# Antibody Fv substitutions against an Enterococcus transcriptional regulator

Target, a transcriptional regulator from Enterococcus: MGSSNQSQLSSEQYLIAFMERMNRKELSFEDCLFLFKKEEERKTFYSQMNDFSLLRRIDRPIGGKNKIYFVLRKK

Starting Fv, with heavy (HC) and light (LC) chains each numbered sequentially: VH: DVKLVESGGGLVKLGGSLKLSCAASGFTLSDYETSWVRQTPEKRLELVATIYATESFTYHPDTMKGRFTISRDNAKNTLYLQMSSLKSEDTALYYCARFPTSKDPDTSYWGQGTTLTVSS VL: DVVMTQTPLSLPVSLGDPASISCRSSQSLLDNGGYAEFHWYLQKPGQSPKLLIYKISNRASGVPDKFSGSGSGTDFTLKISRVEAEDQGVYFCSQFGVVYLTFGGGTKLEIK

Predicted structure:
Amino acid sequence: MGSSNQSQLSSEQYLIAFMERMNRKELSFEDCLFLFKKEEERKTFYSQMNDFSLLRRIDRPIGGKNKIYFVLRKK
Amino acid sequence: DVKLVESGGGLVKLGGSLKLSCAASGFTLSDYETSWVRQTPEKRLELVATIYATESFTYHPDTMKGRFTISRDNAKNTLYLQMSSLKSEDTALYYCARFPTSKDPDTSYWGQGTTLTVSS
Amino acid sequence: DVVMTQTPLSLPVSLGDPASISCRSSQSLLDNGGYAEFHWYLQKPGQSPKLLIYKISNRASGVPDKFSGSGSGTDFTLKISRVEAEDQGVYFCSQFGVVYLTFGGGTKLEIK
Repeated sequence: MGSSNQSQLSSEQYLIAFMERMNRKELSFEDCLFLFKKEEERKTFYSQMNDFSLLRRIDRPIGGKNKIYFVLRKK
Repeated sequence: DVKLVESGGGLVKLGGSLKLSCAASGFTLSDYETSWVRQTPEKRLELVATIYATESFTYHPDTMKGRFTISRDNAKNTLYLQMSSLKSEDTALYYCARFPTSKDPDTSYWGQGTTLTVSS
Repeated sequence: DVVMTQTPLSLPVSLGDPASISCRSSQSLLDNGGYAEFHWYLQKPGQSPKLLIYKISNRASGVPDKFSGSGSGTDFTLKISRVEAEDQGVYFCSQFGVVYLTFGGGTKLEIK
């Protein structure tokens, strides 16, 4: 368990902070794996990615392969 | 011209509270990640808090133990740091700052700082 | 937590001589997708810190080419080819991860 003082970010918030820092409008699934290299980070990401409230998944067929991306939801 | 001007520092007793302000000009505060950084009497620099442009979520290092709250008033283009339960180790010069990002990679902006002194 | 350790803490240098400052991180900065957010700042007397070198080796706006940065992983170096009086101050290294920002303890450069 992390600190209770709001110093911890969820996987979603961490990805959004990275996107903002890097001026990115989207992240590929591979980008997320680079950011979450540790096994526990990946397990957490996998468990949360279908419940993101600020990011949404986009699937793109590229070269006959399905590529997964995440973008900020429009509000 | 980007400019950051801190204010609101002063002398406060142990356990007291104080709210610092940082007036920003030359950019829209809500478009950028911005932070409070303090410089201790030993001249060490420590991150105190960050507020992000996206969804205004915030980050505080574990060492701040939830006693400090960063916030932003977009209408006034002003960043705040609400501090409570002040301890002697909180005595420092407090800067607001905007750090390099890929949008502006070659520049940082710091105010001149405002001093908090915590007395027993 | 990533700890940044600078050496030396005090660096007296003769006018015109080169200077070198070392910084070591407690964790590799390459682990975040090979991207490194390592920066150097200079705080001149009576001033706020100013960005000197960003992303290890890139000079910030207006910084002369006598300043050069290098390193990777855990070991980083700032070099000044010819020290002048206006180079005096405290040099800070920093790591700027996605959410963590930590600074080294500083190196005070003085003309002796």

All structures and effects below are a model's predictions, unverified by experiment.

## Step 1: HC T54Y and HC F57Y

Under these CDR-H2 substitutions, predicted binding was worse than for the starting design, the initial reference. HC Y54 kept threonine's packing on target I16 and L72 and its backbone hydrogen bond to E20. HC Y57 still reached target Q13 and I16 but lost L9 and A17. Its hydroxyl may have suited this largely nonpolar patch poorly, though either substitution could have been responsible.

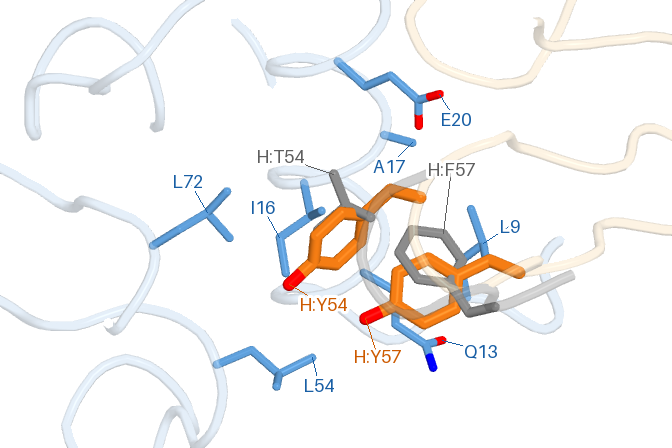
HC T54Y and F57Y near target L9, Q13, I16, A17 and E20, with old side chains gray, new ones orange and target residues blue. These views use one predicted model apiece and draw its polar contacts as dashes; the discussion ignores those that don't recur across predictions.

## Step 2: HC P100G and LC Y35E

This pair left predicted binding about level with the reference. HC P100 in CDR-H3 had only grazed target R21, while LC Y35 in CDR-L1 had packed on target F18 and M22. Neither replacement made steady contact. The pose shifted, and new packing, including HC Y52 and HC Y59 on target L9, perhaps compensated.

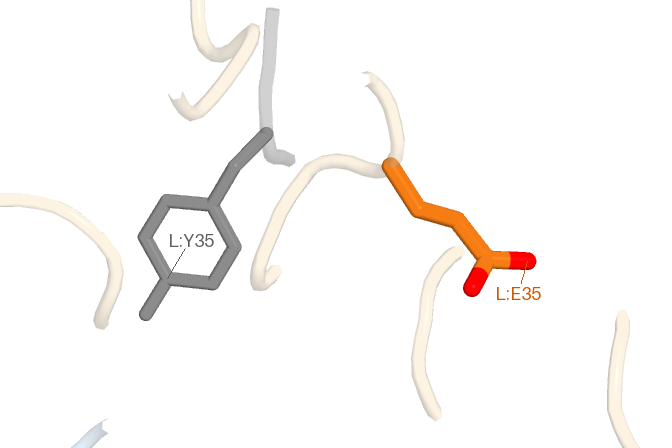
LC Y35E, with the old binder overlaid on the new pose and no target residue close enough to draw.

## Step 3: HC E33W and HC K103L

Together, these were predicted to weaken binding. HC E33 in CDR-H1 had formed a salt bridge with target R21, which tryptophan hardly touched. In CDR-H3, leucine packed on target N23 as lysine had. The lost charge pair was a possible cause, but was not isolated.

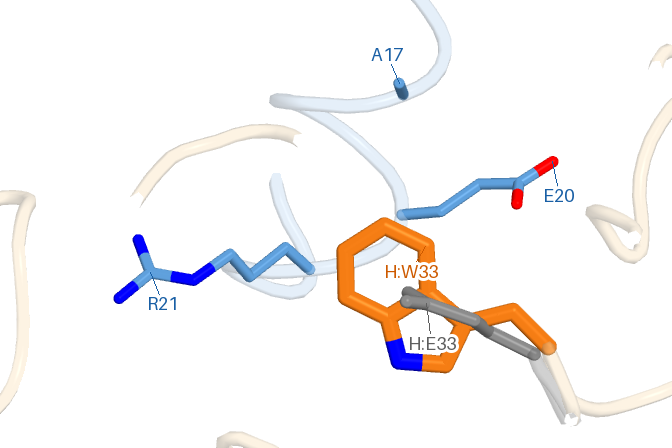
HC E33W beside target A17, E20 and R21.

## Step 4: HC F57G

With HC F57G, modelled binding was worse. Phenylalanine had covered target L9, Q13, I16 and A17; with glycine, the complex could not be placed confidently. The patch probably needed a side chain to bury it.

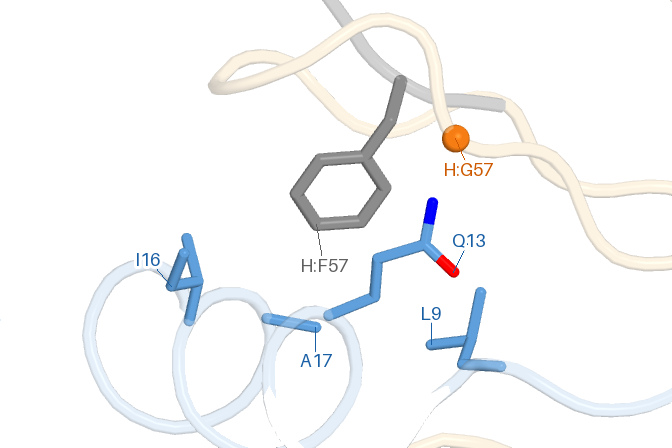
HC F57G facing target L9, Q13, I16 and A17.

## Step 5: HC E33R and HC F57L

This variant was expected to bind about as well as the reference. Arginine replaced the salt bridge with a like charge beside target R21, and leucine retained only target Q13 and I16. LC Y35 gained a backbone hydrogen bond to target R21 and packing on L35, possibly offsetting those losses.

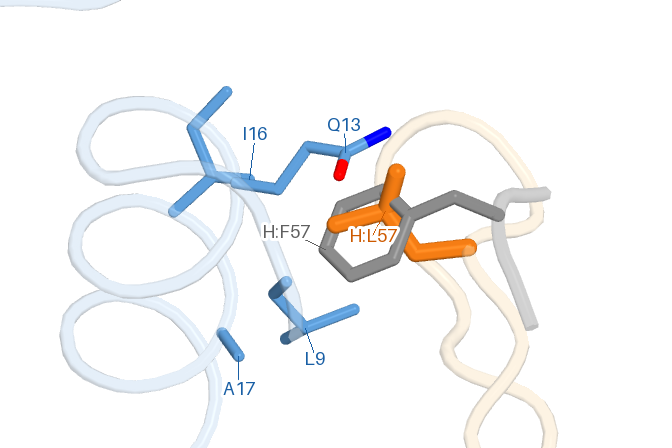
HC F57L facing target L9, Q13, I16 and A17.

## Step 6: HC E55V and HC S102W

These substitutions had little effect on predicted binding. In CDR-H2, valine packed on target L54 as glutamate had. HC S102 in CDR-H3 had hydrogen-bonded to the backbone of target R21 and M22. Tryptophan bonded to the target E20 backbone instead and packed on M22 and N23, apparently an even trade.

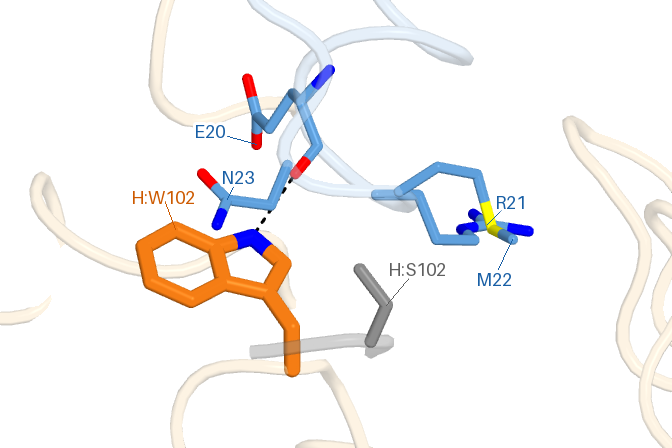
HC S102W alongside target E20, R21, M22 and N23.

## Step 7: HC F57I

Under HC F57I, computed binding was better, and this became the reference. Isoleucine kept target L9, Q13 and I16 but gave up A17. HC Y59 gained packing on target L9, and LC Y35 on target F34 and L35. The compact, branched side chain may have let other residues settle closer.

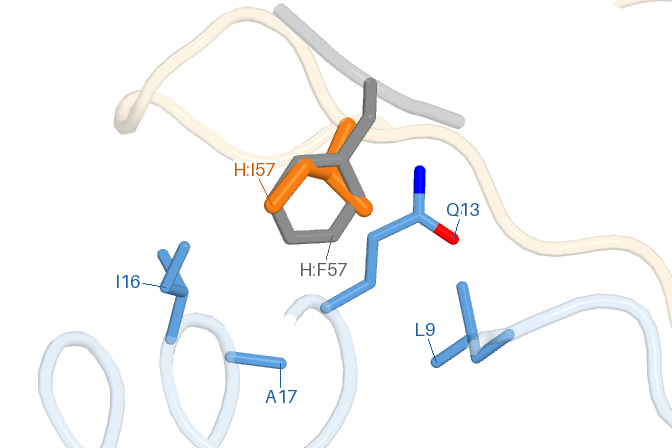
HC F57I facing target L9, Q13, I16 and A17.

## Step 8: HC T58S and HC Y59N

This CDR-H2 pair made the binder far less potent in prediction, and no reliable pose emerged. HC T58 had brushed target L9, while HC Y59 had packed against it. A small polar asparagine would probably cover that leucine poorly, although the serine may also have contributed.

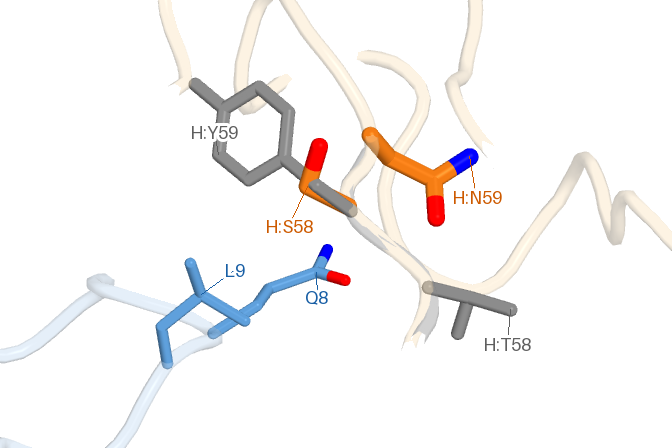
HC T58S and Y59N, overlaid on the earlier pose, near target Q8 and L9.

## Step 9: LC F96Q

LC F96Q left expected binding essentially unchanged. This CDR-L3 phenylalanine had only skimmed target R21 in the reference, whereas glutamine packed against it. HC S102 also gained hydrogen bonds to the target backbone from R21 to N23. Why this brought no benefit was unclear.

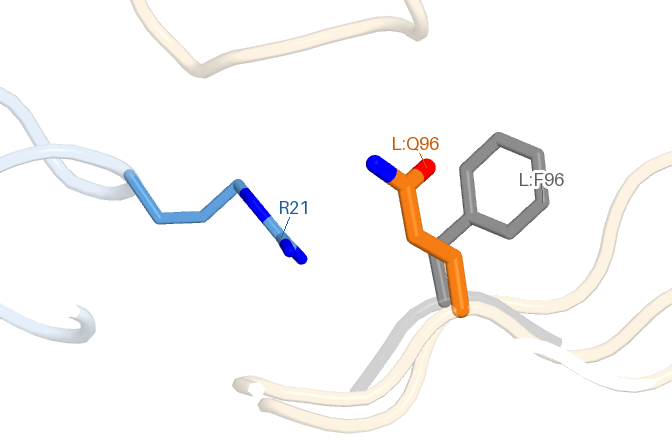
LC F96Q beside target R21.

## Step 10: HC Y52R

With HC Y52R, predicted binding was far worse, and the pose became uncertain. This CDR-H2 tyrosine had lain against A17 and E20 on the target helix. Arginine might seem a natural partner for E20, but the flat ring probably supplied packing that a flexible, charged chain could not.

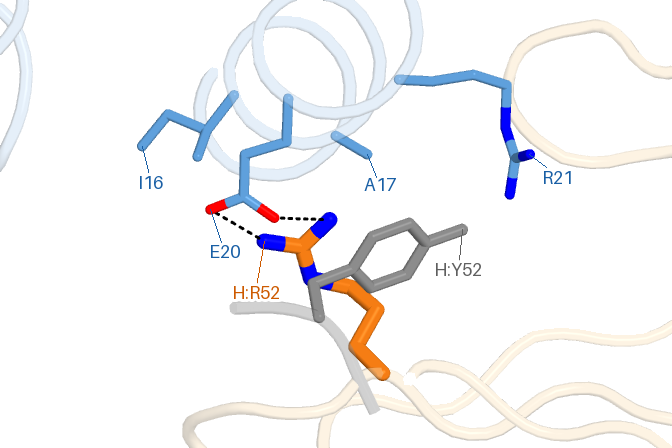
HC Y52R near target I16, A17, E20 and R21.

## Step 11: HC Y52S and LC Y100R

This variant was modelled as far less potent than the reference, again without a dependable pose. LC Y100 in CDR-L3 had made no steady target contact, while serine removed the HC ring from target A17 and E20. That fitted a need for the ring, though LC R100 could have done harm too.

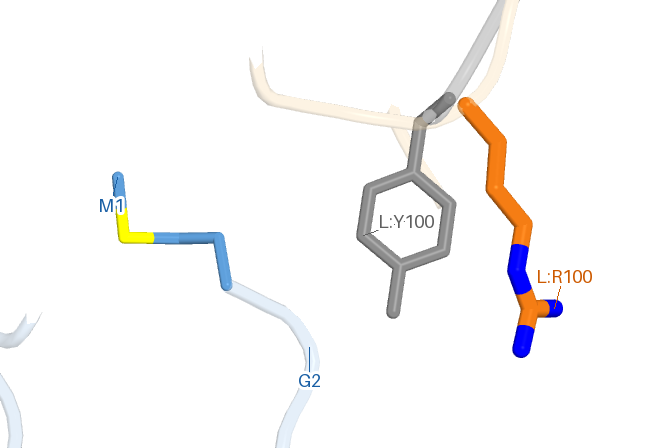
LC Y100R, overlaid on the earlier pose, near target M1 and G2.

## Step 12: HC Y59R and LC G33K

These were predicted to weaken binding greatly, leaving no trustworthy placement. HC Y59 had packed on target L9, and LC G33 in CDR-L1 had just touched target F34. Both substitutions introduced charge where the partner had been hydrophobic, so either could plausibly explain the drop.

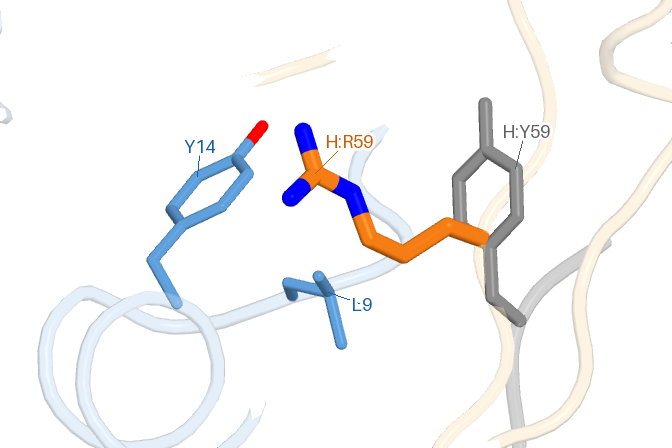
HC Y59R near target L9 and Y14.

## Step 13: HC I57L and LC N32F

Under this pair, computed binding was about the same. Leucine kept target Q13 but lost L9 and I16. In CDR-L1, asparagine's slight contact with target K37 disappeared with phenylalanine. The contacts did not explain why these losses were tolerated.

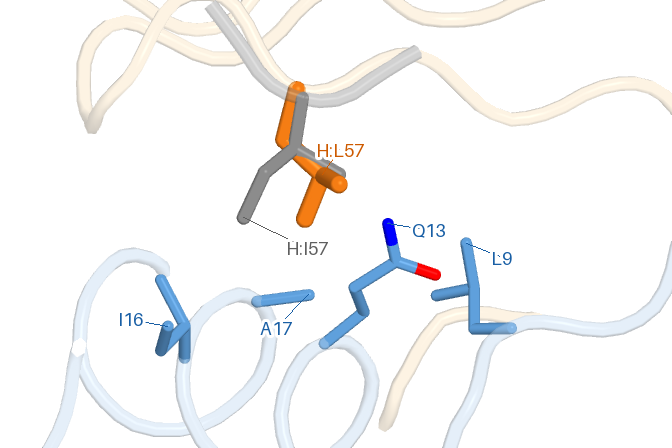
HC I57L facing target L9, Q13, I16 and A17.

## Step 14: HC E33R

Alone, HC E33R left the binder about equally potent in prediction. Glutamate had paired with target R21 but also sat near the like-charged E20; arginine barely reached either. LC Y35 and LC F96 gained backbone hydrogen bonds to target R21 as LC V98 lost its own. The salt bridge therefore seemed replaceable, which made its loss an incomplete explanation for step 3.

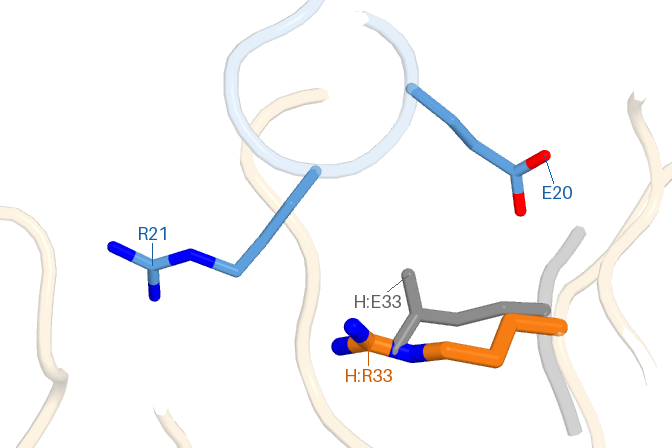
HC E33R beside target E20 and R21.

## Step 15: HC A53R and LC N32G

This pair was predicted to improve binding and became the reference. In CDR-H2, arginine kept alanine's backbone hydrogen bond to target E20 and added packing there, while HC Y52 lost its own E20 packing. Like asparagine, LC G32 only grazed target K37. HC S102 gained a hydrogen bond to the target M22 backbone, and HC E33 no longer sat close to E20. A positive charge near that glutamate plausibly helped, but no salt bridge to it appeared, and neither substitution was tested alone.

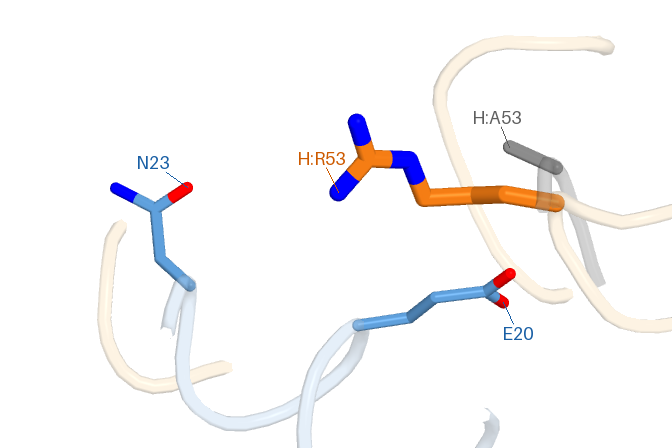
HC A53R near target E20 and N23.

## Step 16: HC T54I and HC K103R

With these substitutions, modelled binding was worse. HC T54 had hydrogen-bonded to target E20 through both backbone and side chain; isoleucine kept only the backbone bond. HC R103 packed on target N23 as lysine had. The missing hydroxyl was the visible loss, though the arginine could not be cleared.

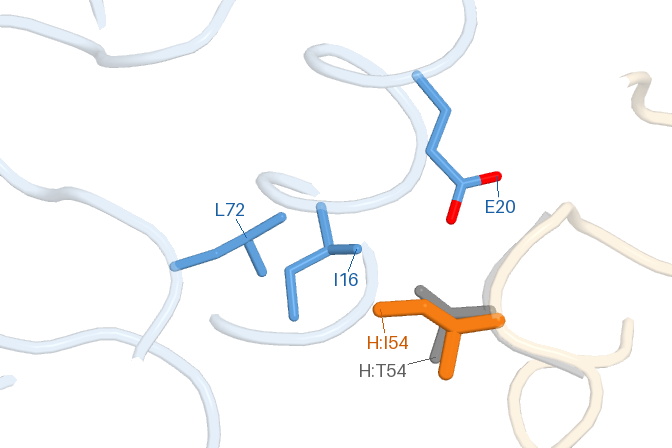
HC T54I near target I16, E20 and L72.

## What the predictions favored

The best design carried HC A53R, HC F57I and LC N32G. It was predicted to bind far better than the start, with moderate confidence in its interface.

Final sequence: VH: DVKLVESGGGLVKLGGSLKLSCAASGFTLSDYETSWVRQTPEKRLELVATIYRTESITYHPDTMKGRFTISRDNAKNTLYLQMSSLKSEDTALYYCARFPTSKDPDTSYWGQGTTLTVSS VL: DVVMTQTPLSLPVSLGDPASISCRSSQSLLDGGGYAEFHWYLQKPGQSPKLLIYKISNRASGVPDKFSGSGSGTDFTLKISRVEAEDQGVYFCSQFGVVYLTFGGGTKLEIK

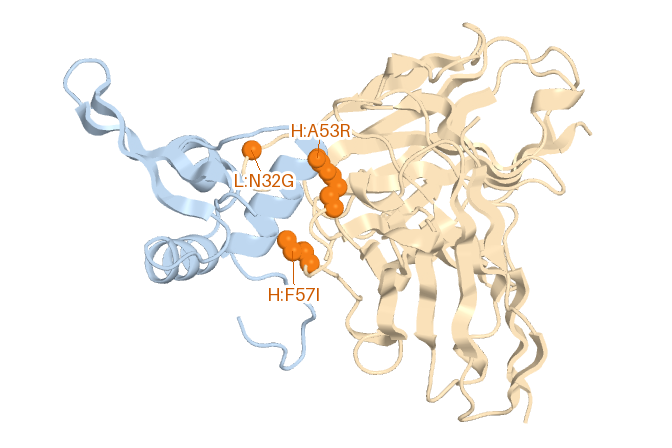
The final complex, target pale blue and binder pale orange, with side chains that differ from the start as orange spheres.

Around target L9, Q13, I16 and A17, the predictions favored hydrophobic cover: isoleucine at HC 57, with leucine tolerated, and tyrosines at HC 52 and probably HC 59. At target E20, they favored HC R53 and the hydroxyl of HC T54, both on evidence from paired substitutions.

Target R21 was held by the HC E33 salt bridge and backbone bonds from HC S102, LC G97 and LC V98. LC V98 and LC V99 gave nonpolar cover to target Y14, and LC Y35 to target F18 and M22. HC 33, HC 102, LC 35 and LC 96 each accepted a quite different side chain.

The clearest substitutions to avoid were glycine at HC 57 and arginine at HC 52. Replacing HC Y59, HC T54 or HC K103 also looked risky, though each was only changed alongside another residue.